A minibinder for an IS110 family transposase

A leucine at the start of a strand, just past a short turn, marks one edge of the binding site on the IS110 family transposase of Flaviaesturariibacter amylovorans. The strands beside it carry small and aliphatic residues mixed with charged ones. All structures and binding outcomes described here were computed, and none was measured.

Target sequence, possibly a single domain of the protein: MQHVLKQACGIDVSKDELVVTLGRLTDTLKVELYARKTFPNTGTGFTALQHFVARHTLADLPTRHVMEATGCYHEELAFFLHDRGAEVSVVLPNRMSAYLRTL

Starting binder, 78 residues: DDKAEELLTAFFKAVDKLAEAFEKGEDIKEDVEEVEKIFKEFEKDKELYKKLEKALEENPDKADALFDALLDYAKKND

Structure prediction before any mutation:
């Protein structure tokens, strides 16, 4: 098995759904996407997401949670994760994607 | 020794460009390709690769920025 250097949870946030993709960076500097699951964008969905991530990641490495800023829809999840000590990174969407979202 | 330092300098310069483009929400395809191109030079020699691993361990913020960008790129092209 290749040595895992980093692991992360990429989250696509919408009004009603959270699409979670688990990825890891190996010692070949390649990102491997190895699990995917969809949860409701609700408090019960947040708890289920947290459990899923914990079950499918290495316990001895921090898991970065990465999501795009999606107006207000990502804010509750980001606070939920941050309040529980998770590493959270909120990134800007692609400029064209952001423009289309405001139409 | 000088070769390794030149490669590390080029690598982190490419990582910085990738991270900047990613934070601005710009298209990162060419920046990802440049990082991968330089990384392949490190794969050619076990000692060069060990120096890269050490440099990434010593620069965790840059390693995290690289990983975030590569993760997003992999997701969008999966």
């Amino acid at each position: 098995m290749q040595h895992v250097l980093k692991q992360a949870c990429g989250i696509d946030v919408s009004k009603d759904e959270l699409v979670v993709t688990l990825g890891r960076l190996t010692d070949t500097l390649k990102v491997e996407l190895y699990a995917r699951k969809t949860f409701p964008n609700t408090g019960t969905g947040f708890t289920a997401l947290q459990h899923f991530v914990a079950r499918h990641t290495l316990a001895d490495l921090p898991t970065r949670h990465v999501m795009e800023a999606t107006g207000c829809y990502h804010e509750e999840l980001a606070f939920f994760l941050h309040d529980r000590g998770a590493e959270v990174s909120v990134v800007l969407p692609n400029r064209m994607s952001a423009y289309l979202r405001t139409l | 020794d000088d070769k390794a330092e030149e490669l590390l300098t080029a690598f982190f310069k490419a990582v910085d460009k990738l991270a900047e483009a990613f934070e601005k929400g710009e298209d990162i395809k060419e920046d990802v390709e440049e990082v991968e191109k330089i990384f392949k030079e490190f794969e050619k020699d076990k000692e060069l690769y060990k120096k890269l691993e050490k440099a990434l361990e010593e620069n965790p913020d840059k390693a995290d920025a690289l990983f975030d960008a590569l993760l997003d790129y992999a997701k969008k092209n999966d």

In the starting design, helix 4 of the binder lay against these strands. Its F67, L70 and A74 made nonpolar contacts, while D64, D68 and K75 formed salt bridges. Binder F11 and F39, on helices 1 and 2, met the edge leucine, target L29. Each candidate was made from the running best and compared with it.

1. The edits F39→L, Y49→K and K76→R raised predicted affinity above that of the start. On helix 4, R76 formed a salt bridge with target E68, which the lysine had only grazed. On helix 3, K49 kept the tyrosine's hydrogen bond to the backbone of target D27 and also rested against that residue. Binder L71 gained contact with target A8, and binder D78 paired with target R36. Together these gains apparently outweighed the packing that the smaller L39 lost at target T28 and L29. All three edits were carried forward.

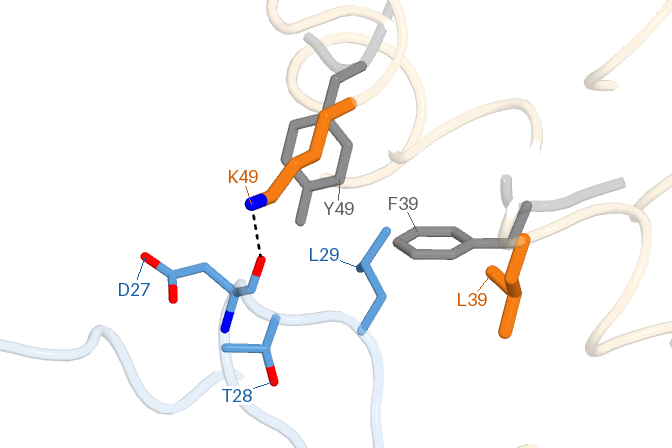
Y49→K and F39→L near target D27, T28 and L29, with old side chains in gray, new ones in orange and target residues in blue. These views use one predicted model apiece and draw its polar contacts as dashes; the text goes by what most predictions agree on, which may be fewer bonds.

2. With F67→L, D68→E and K75→Q, computed binding went down sharply, and the running best stood. The candidate could not be placed reliably on the target, so only the old contacts offered clues. F67 had lain against target K6, Q7, A8, R24, L25 and V31, while D68 had paired with target R64 and K75 with target D12. Losing a broad ring and a positive charge from the same helix probably removed too much support.

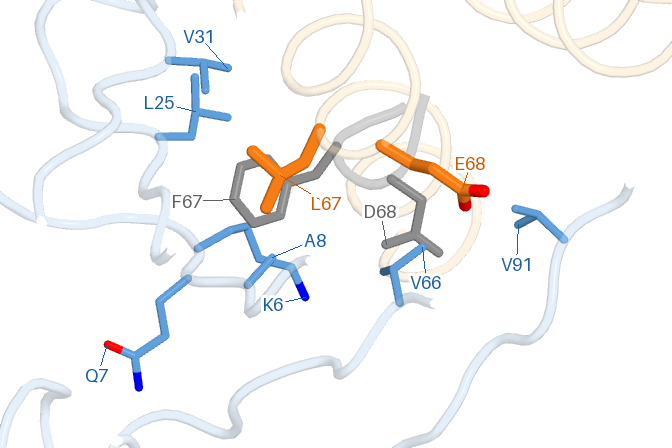
F67→L and D68→E with target K6, Q7, A8, L25, V31 and V66.

3. The candidate carrying E23→N and D64→G ranked lower and was set aside. Binder position 23 only brushed target L92 in either form. D64, however, had formed salt bridges with target K6 and R64, and glycine kept just a trace of contact with the arginine. The lost ion pairs, and perhaps glycine's poor fit in a helix, seemed to cost more than was gained by removing an acid near target E87.

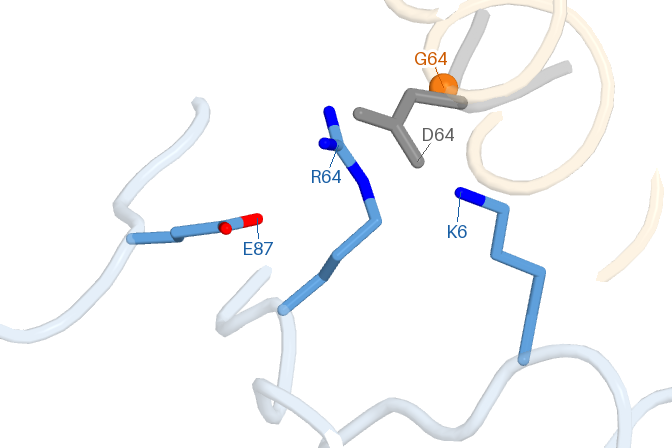
D64→G among target K6, R64 and E87.

4. K24→I and E26→K came out behind in the prediction, and neither was kept. Both original residues had been at the fringe of the interface. I24 gained a backbone hydrogen bond to target R95, and the loop residue K26 only skimmed target N94. These contacts did not explain the decline.

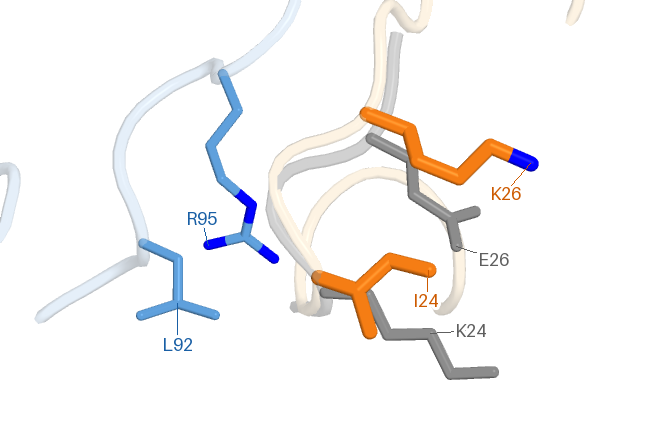
K24→I and E26→K beside target L92 and R95.

5. Combining D64→Y with D78→F made predicted affinity far lower, leaving the running best unchanged. No dependable bound structure emerged. D64 had paired with target K6 and R64, and D78, at the binder's C-terminus, with target R36. Exchanging salt bridges for bulky rings at two separate points may have kept helix 4 from seating.

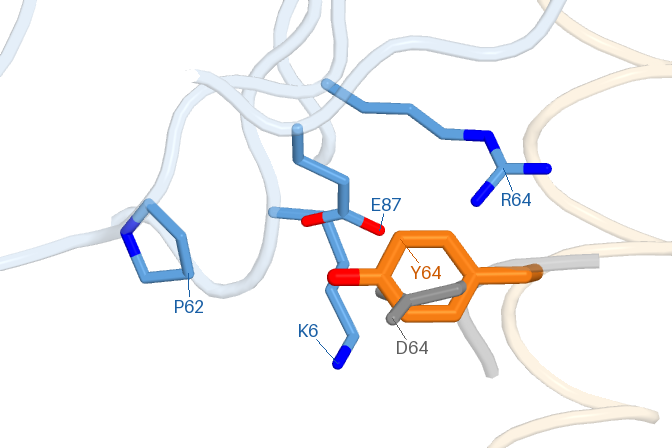
D64→Y with target K6, P62, R64 and E87.

6. L71→S with R76→F was strongly disfavored by the calculation and was dropped. L71 had rested on target A8, and R76 had paired with target E68. The new complex was too uncertain to interpret, but serine offers little to a nonpolar surface and phenylalanine cannot form a salt bridge, so either edit could have been responsible.

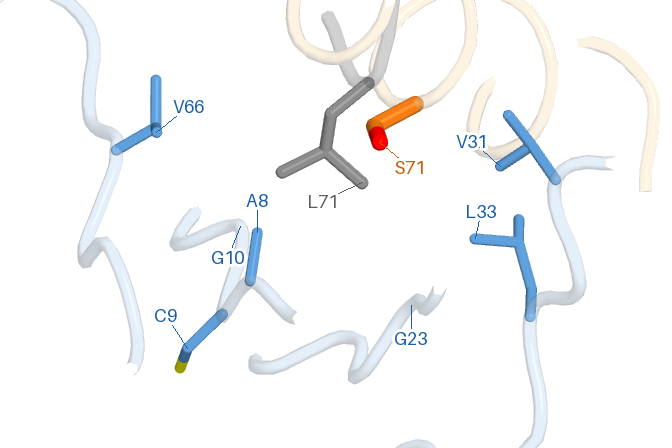
L71→S opposite target A8, C9, G10, G23, V31 and L33.

7. Computed binding went down with F67→V, D68→E and L71→F, and the candidate was not retained. F71 spread from target A8 across C9, G10, T21, L22, G23, V31 and L33. Binder E68 preserved the salt bridge to target R64 and the hydrogen bond to target S89. V67, though, reached only target K6 and L25, a fraction of the surface under the former ring, which made it the likeliest source of the loss.

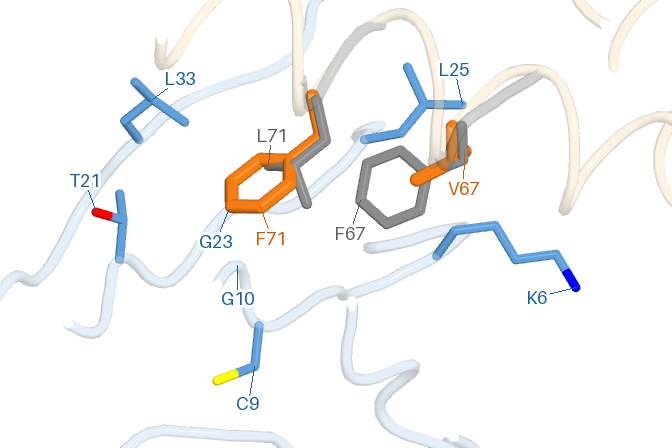
L71→F and F67→V with target K6, C9, G10, T21, G23, L25 and L33.

8. L71→F and D78→Q came out ahead in the prediction and gave a new running best. With F67 in place this time, F71 covered target A8, C9, G10, G23 and L33. Alanine and glycine leave a sheet's surface low and open, which plausibly suited a flat ring. Q78 kept its contact with target L33 but lost the salt bridge to target R36, and the binder also let go of target V91 and R95. The wider packing probably paid for these losses, although the two edits were not separated.

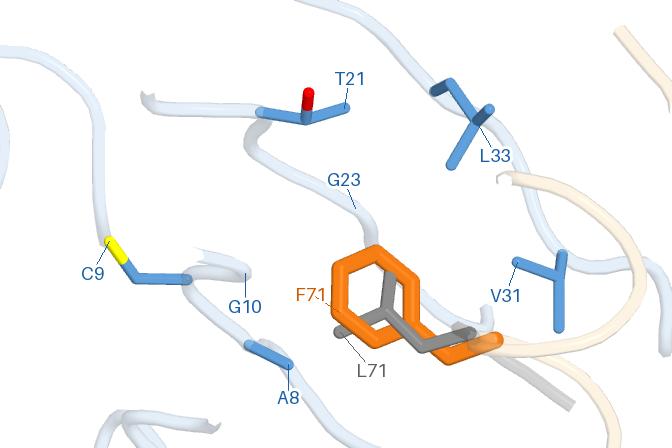
L71→F over target A8, C9, G10, T21, G23, V31 and L33.

9. For F42→V together with D64→Y, predicted affinity was lower, so the running best remained. V42 lost the faint contact that the phenylalanine had made with target L29. Y64 still lay against target K6 and R64 but offered them no opposite charge. As in the earlier tyrosine candidate, a ring seemed a poor replacement for aspartate, though shrinking F42 could also have loosened the binder's own fold.

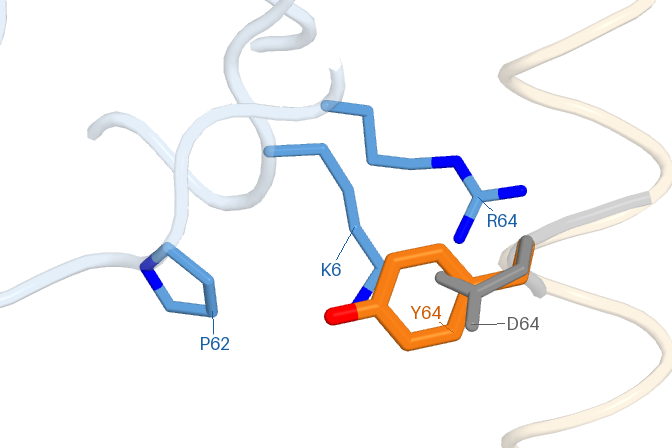
D64→Y next to target K6, P62 and R64.

10. The pair E43→I and L70→I ranked far lower and was discarded. I43 settled against target L29 as binder L39 lost contact with it, and binder F22 regained target V91. I70 touched target V31, as the leucine had. Such modest shifts did not account for so large a fall. One possibility was that isoleucine, which branches close to the backbone, fitted poorly in one or both helices.

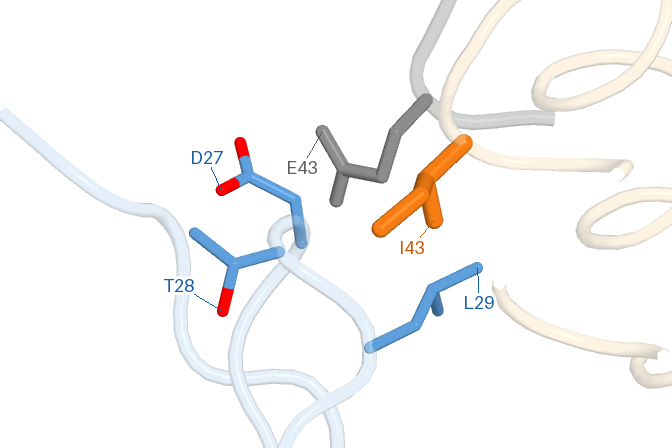
E43→I near target D27, T28 and L29.

11. E43→M and D64→N left computed binding about level and were not adopted. M43 reached target T28 and L29, while N64 traded the salt bridges for a hydrogen bond to target K6 and stayed against target R64. Contacts with target V91 and R95 returned, but binder L70 parted from target V31. A small polar residue may therefore have sufficed at position 64, unless the gains elsewhere concealed a cost.

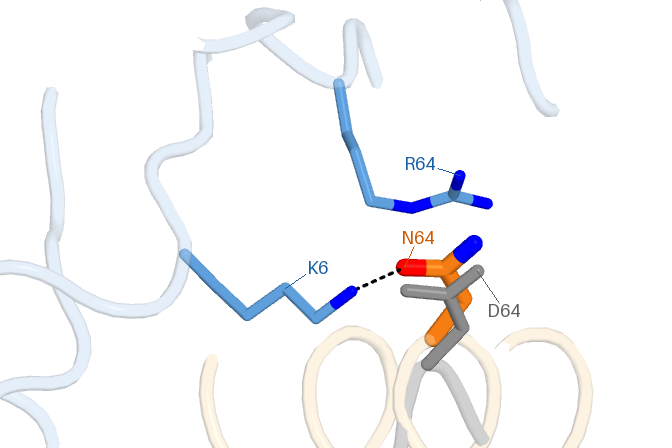
D64→N with target K6 and R64.

12. With L39→I and E53→L, computed binding went up, and both edits joined the running best. I39 touched target L29 much as the leucine had. On helix 3, E53 had been an acid at the margin of another acid, target D27, whereas L53 lay against both D27 and L29 of the target. Binder L56 also closed on target L29. Replacing a likely repulsion with nonpolar cover was the most plausible explanation, and the gain came even though binder D64 lost its hold on target R64.

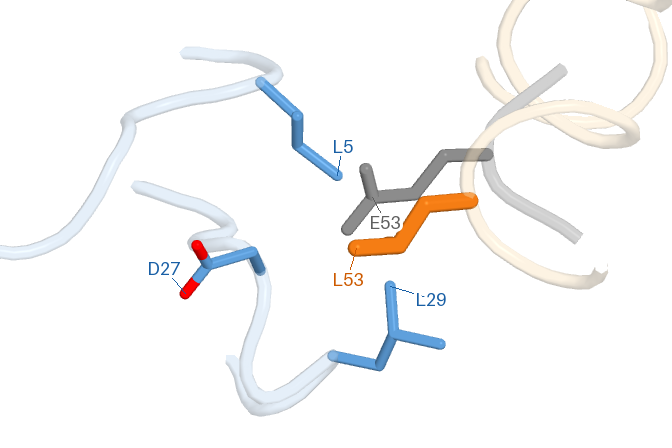
E53→L beside target L5, D27 and L29.

13. The calculation scarcely distinguished K24→N with L56→M from the running best, which stayed in place. N24 made only glancing contact with target L92 and R95. M56 took over the leucine's packing against target L29, suggesting that either nonpolar side chain could serve there.

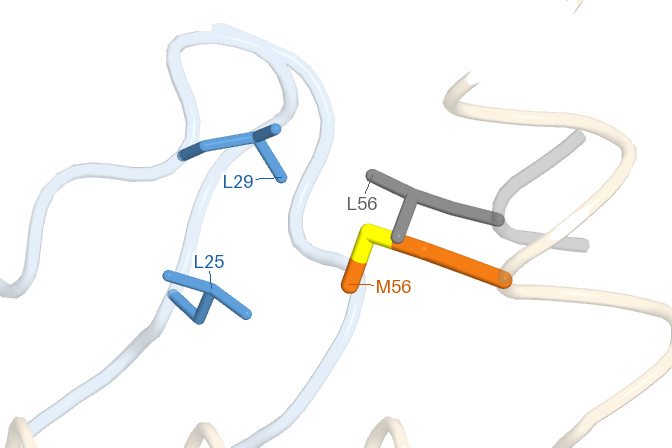
L56→M with target L25 and L29.

14. After E23→K and D68→E, predicted affinity was about the same, and neither edit was kept. Binder position 23 remained peripheral. D68 had paired with target R64 and touched target Y99, while the longer glutamate hydrogen-bonded to target S89. That bond, along with new packing of binder F22 on target V91 and binder K75 on target G10, may have balanced the loss. The result also made D68→E a less likely cause of the declines in candidates 2 and 7.

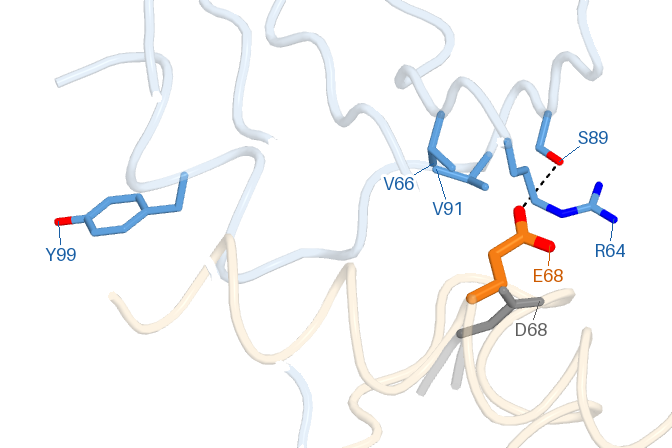
D68→E among target R64, V66, S89, V91 and Y99.

15. F67→Q, D68→V and L70→I came out far behind in the prediction and were rejected. Q67 touched target K6 and hydrogen-bonded to the backbone of target Q7, but no longer reached target A8, R24, L25 or V31. V68 met target R64 and V66 without a charge, although binder D64 recovered its salt bridge to that arginine. I70 stayed on target V31. Loss of the ring was a likely cause, but L70→I had now appeared in two steep declines and could have shared the blame.

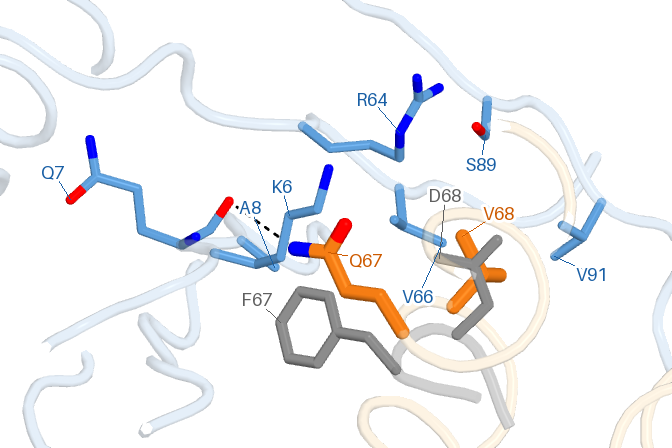
F67→Q and D68→V with target K6, Q7, A8, R64 and V66.

16. The candidate with E23→K and K24→N ranked about even with the running best and did not replace it. Both new side chains, at the end of helix 1, merely grazed target L92. Elsewhere, binder D64 paired again with target R64, while binder D72 came near the like-charged target E68. These two helix 1 side chains appeared to contribute little to recognition.

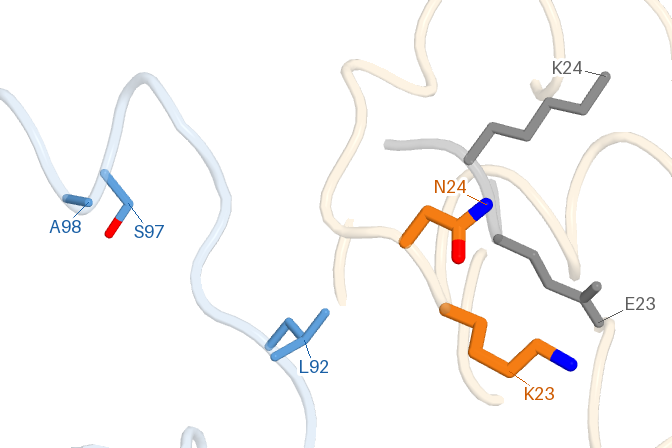
E23→K and K24→N near target L92, S97 and A98.

The overall best was candidate 12, which ranked far higher than the start and had a confidently predicted interface. Its net edits were F39→I, Y49→K, E53→L, L71→F, K76→R and D78→Q.

Final binder: DDKAEELLTAFFKAVDKLAEAFEKGEDIKEDVEEVEKIIKEFEKDKELKKKLLKALEENPDKADALFDALFDYAKRNQ

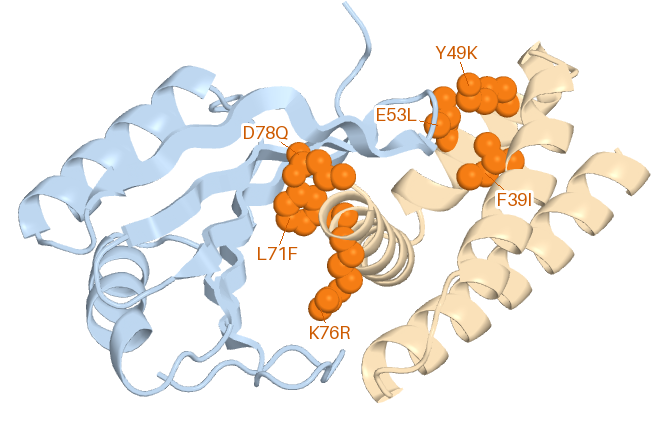
The whole final complex, with the target in pale blue, the binder in pale orange and the side chains that differ from the start as orange spheres.

Because every candidate combined edits, the preferences at single positions remained inferences. The predictions favored a helix that laid two aromatic rings on the target's strands: binder F67 over target K6, A8, L25 and V31, and binder F71 over the low surface around target A8, G10 and G23. Binder L70 and A74 completed this nonpolar face. Around it, the favored designs matched the target's charges, with aspartate or possibly asparagine at binder position 64 for target K6, an acid at 68 near target R64, and basic residues at 75 and 76 for target D12 and E68.

At the edge of the site, the predictions favored surrounding target L29 with aliphatic side chains at binder positions 39, 52, 53 and 56, while binder K49 held the backbone of target D27. Binder positions 23 and 24 tolerated polar exchanges, and the salt bridge from 78 appeared dispensable. The calculations argued against a smaller or polar residue at binder position 67, serine at 71, glycine or tyrosine at 64, possibly isoleucine at 70, and an acid at 53 facing target D27.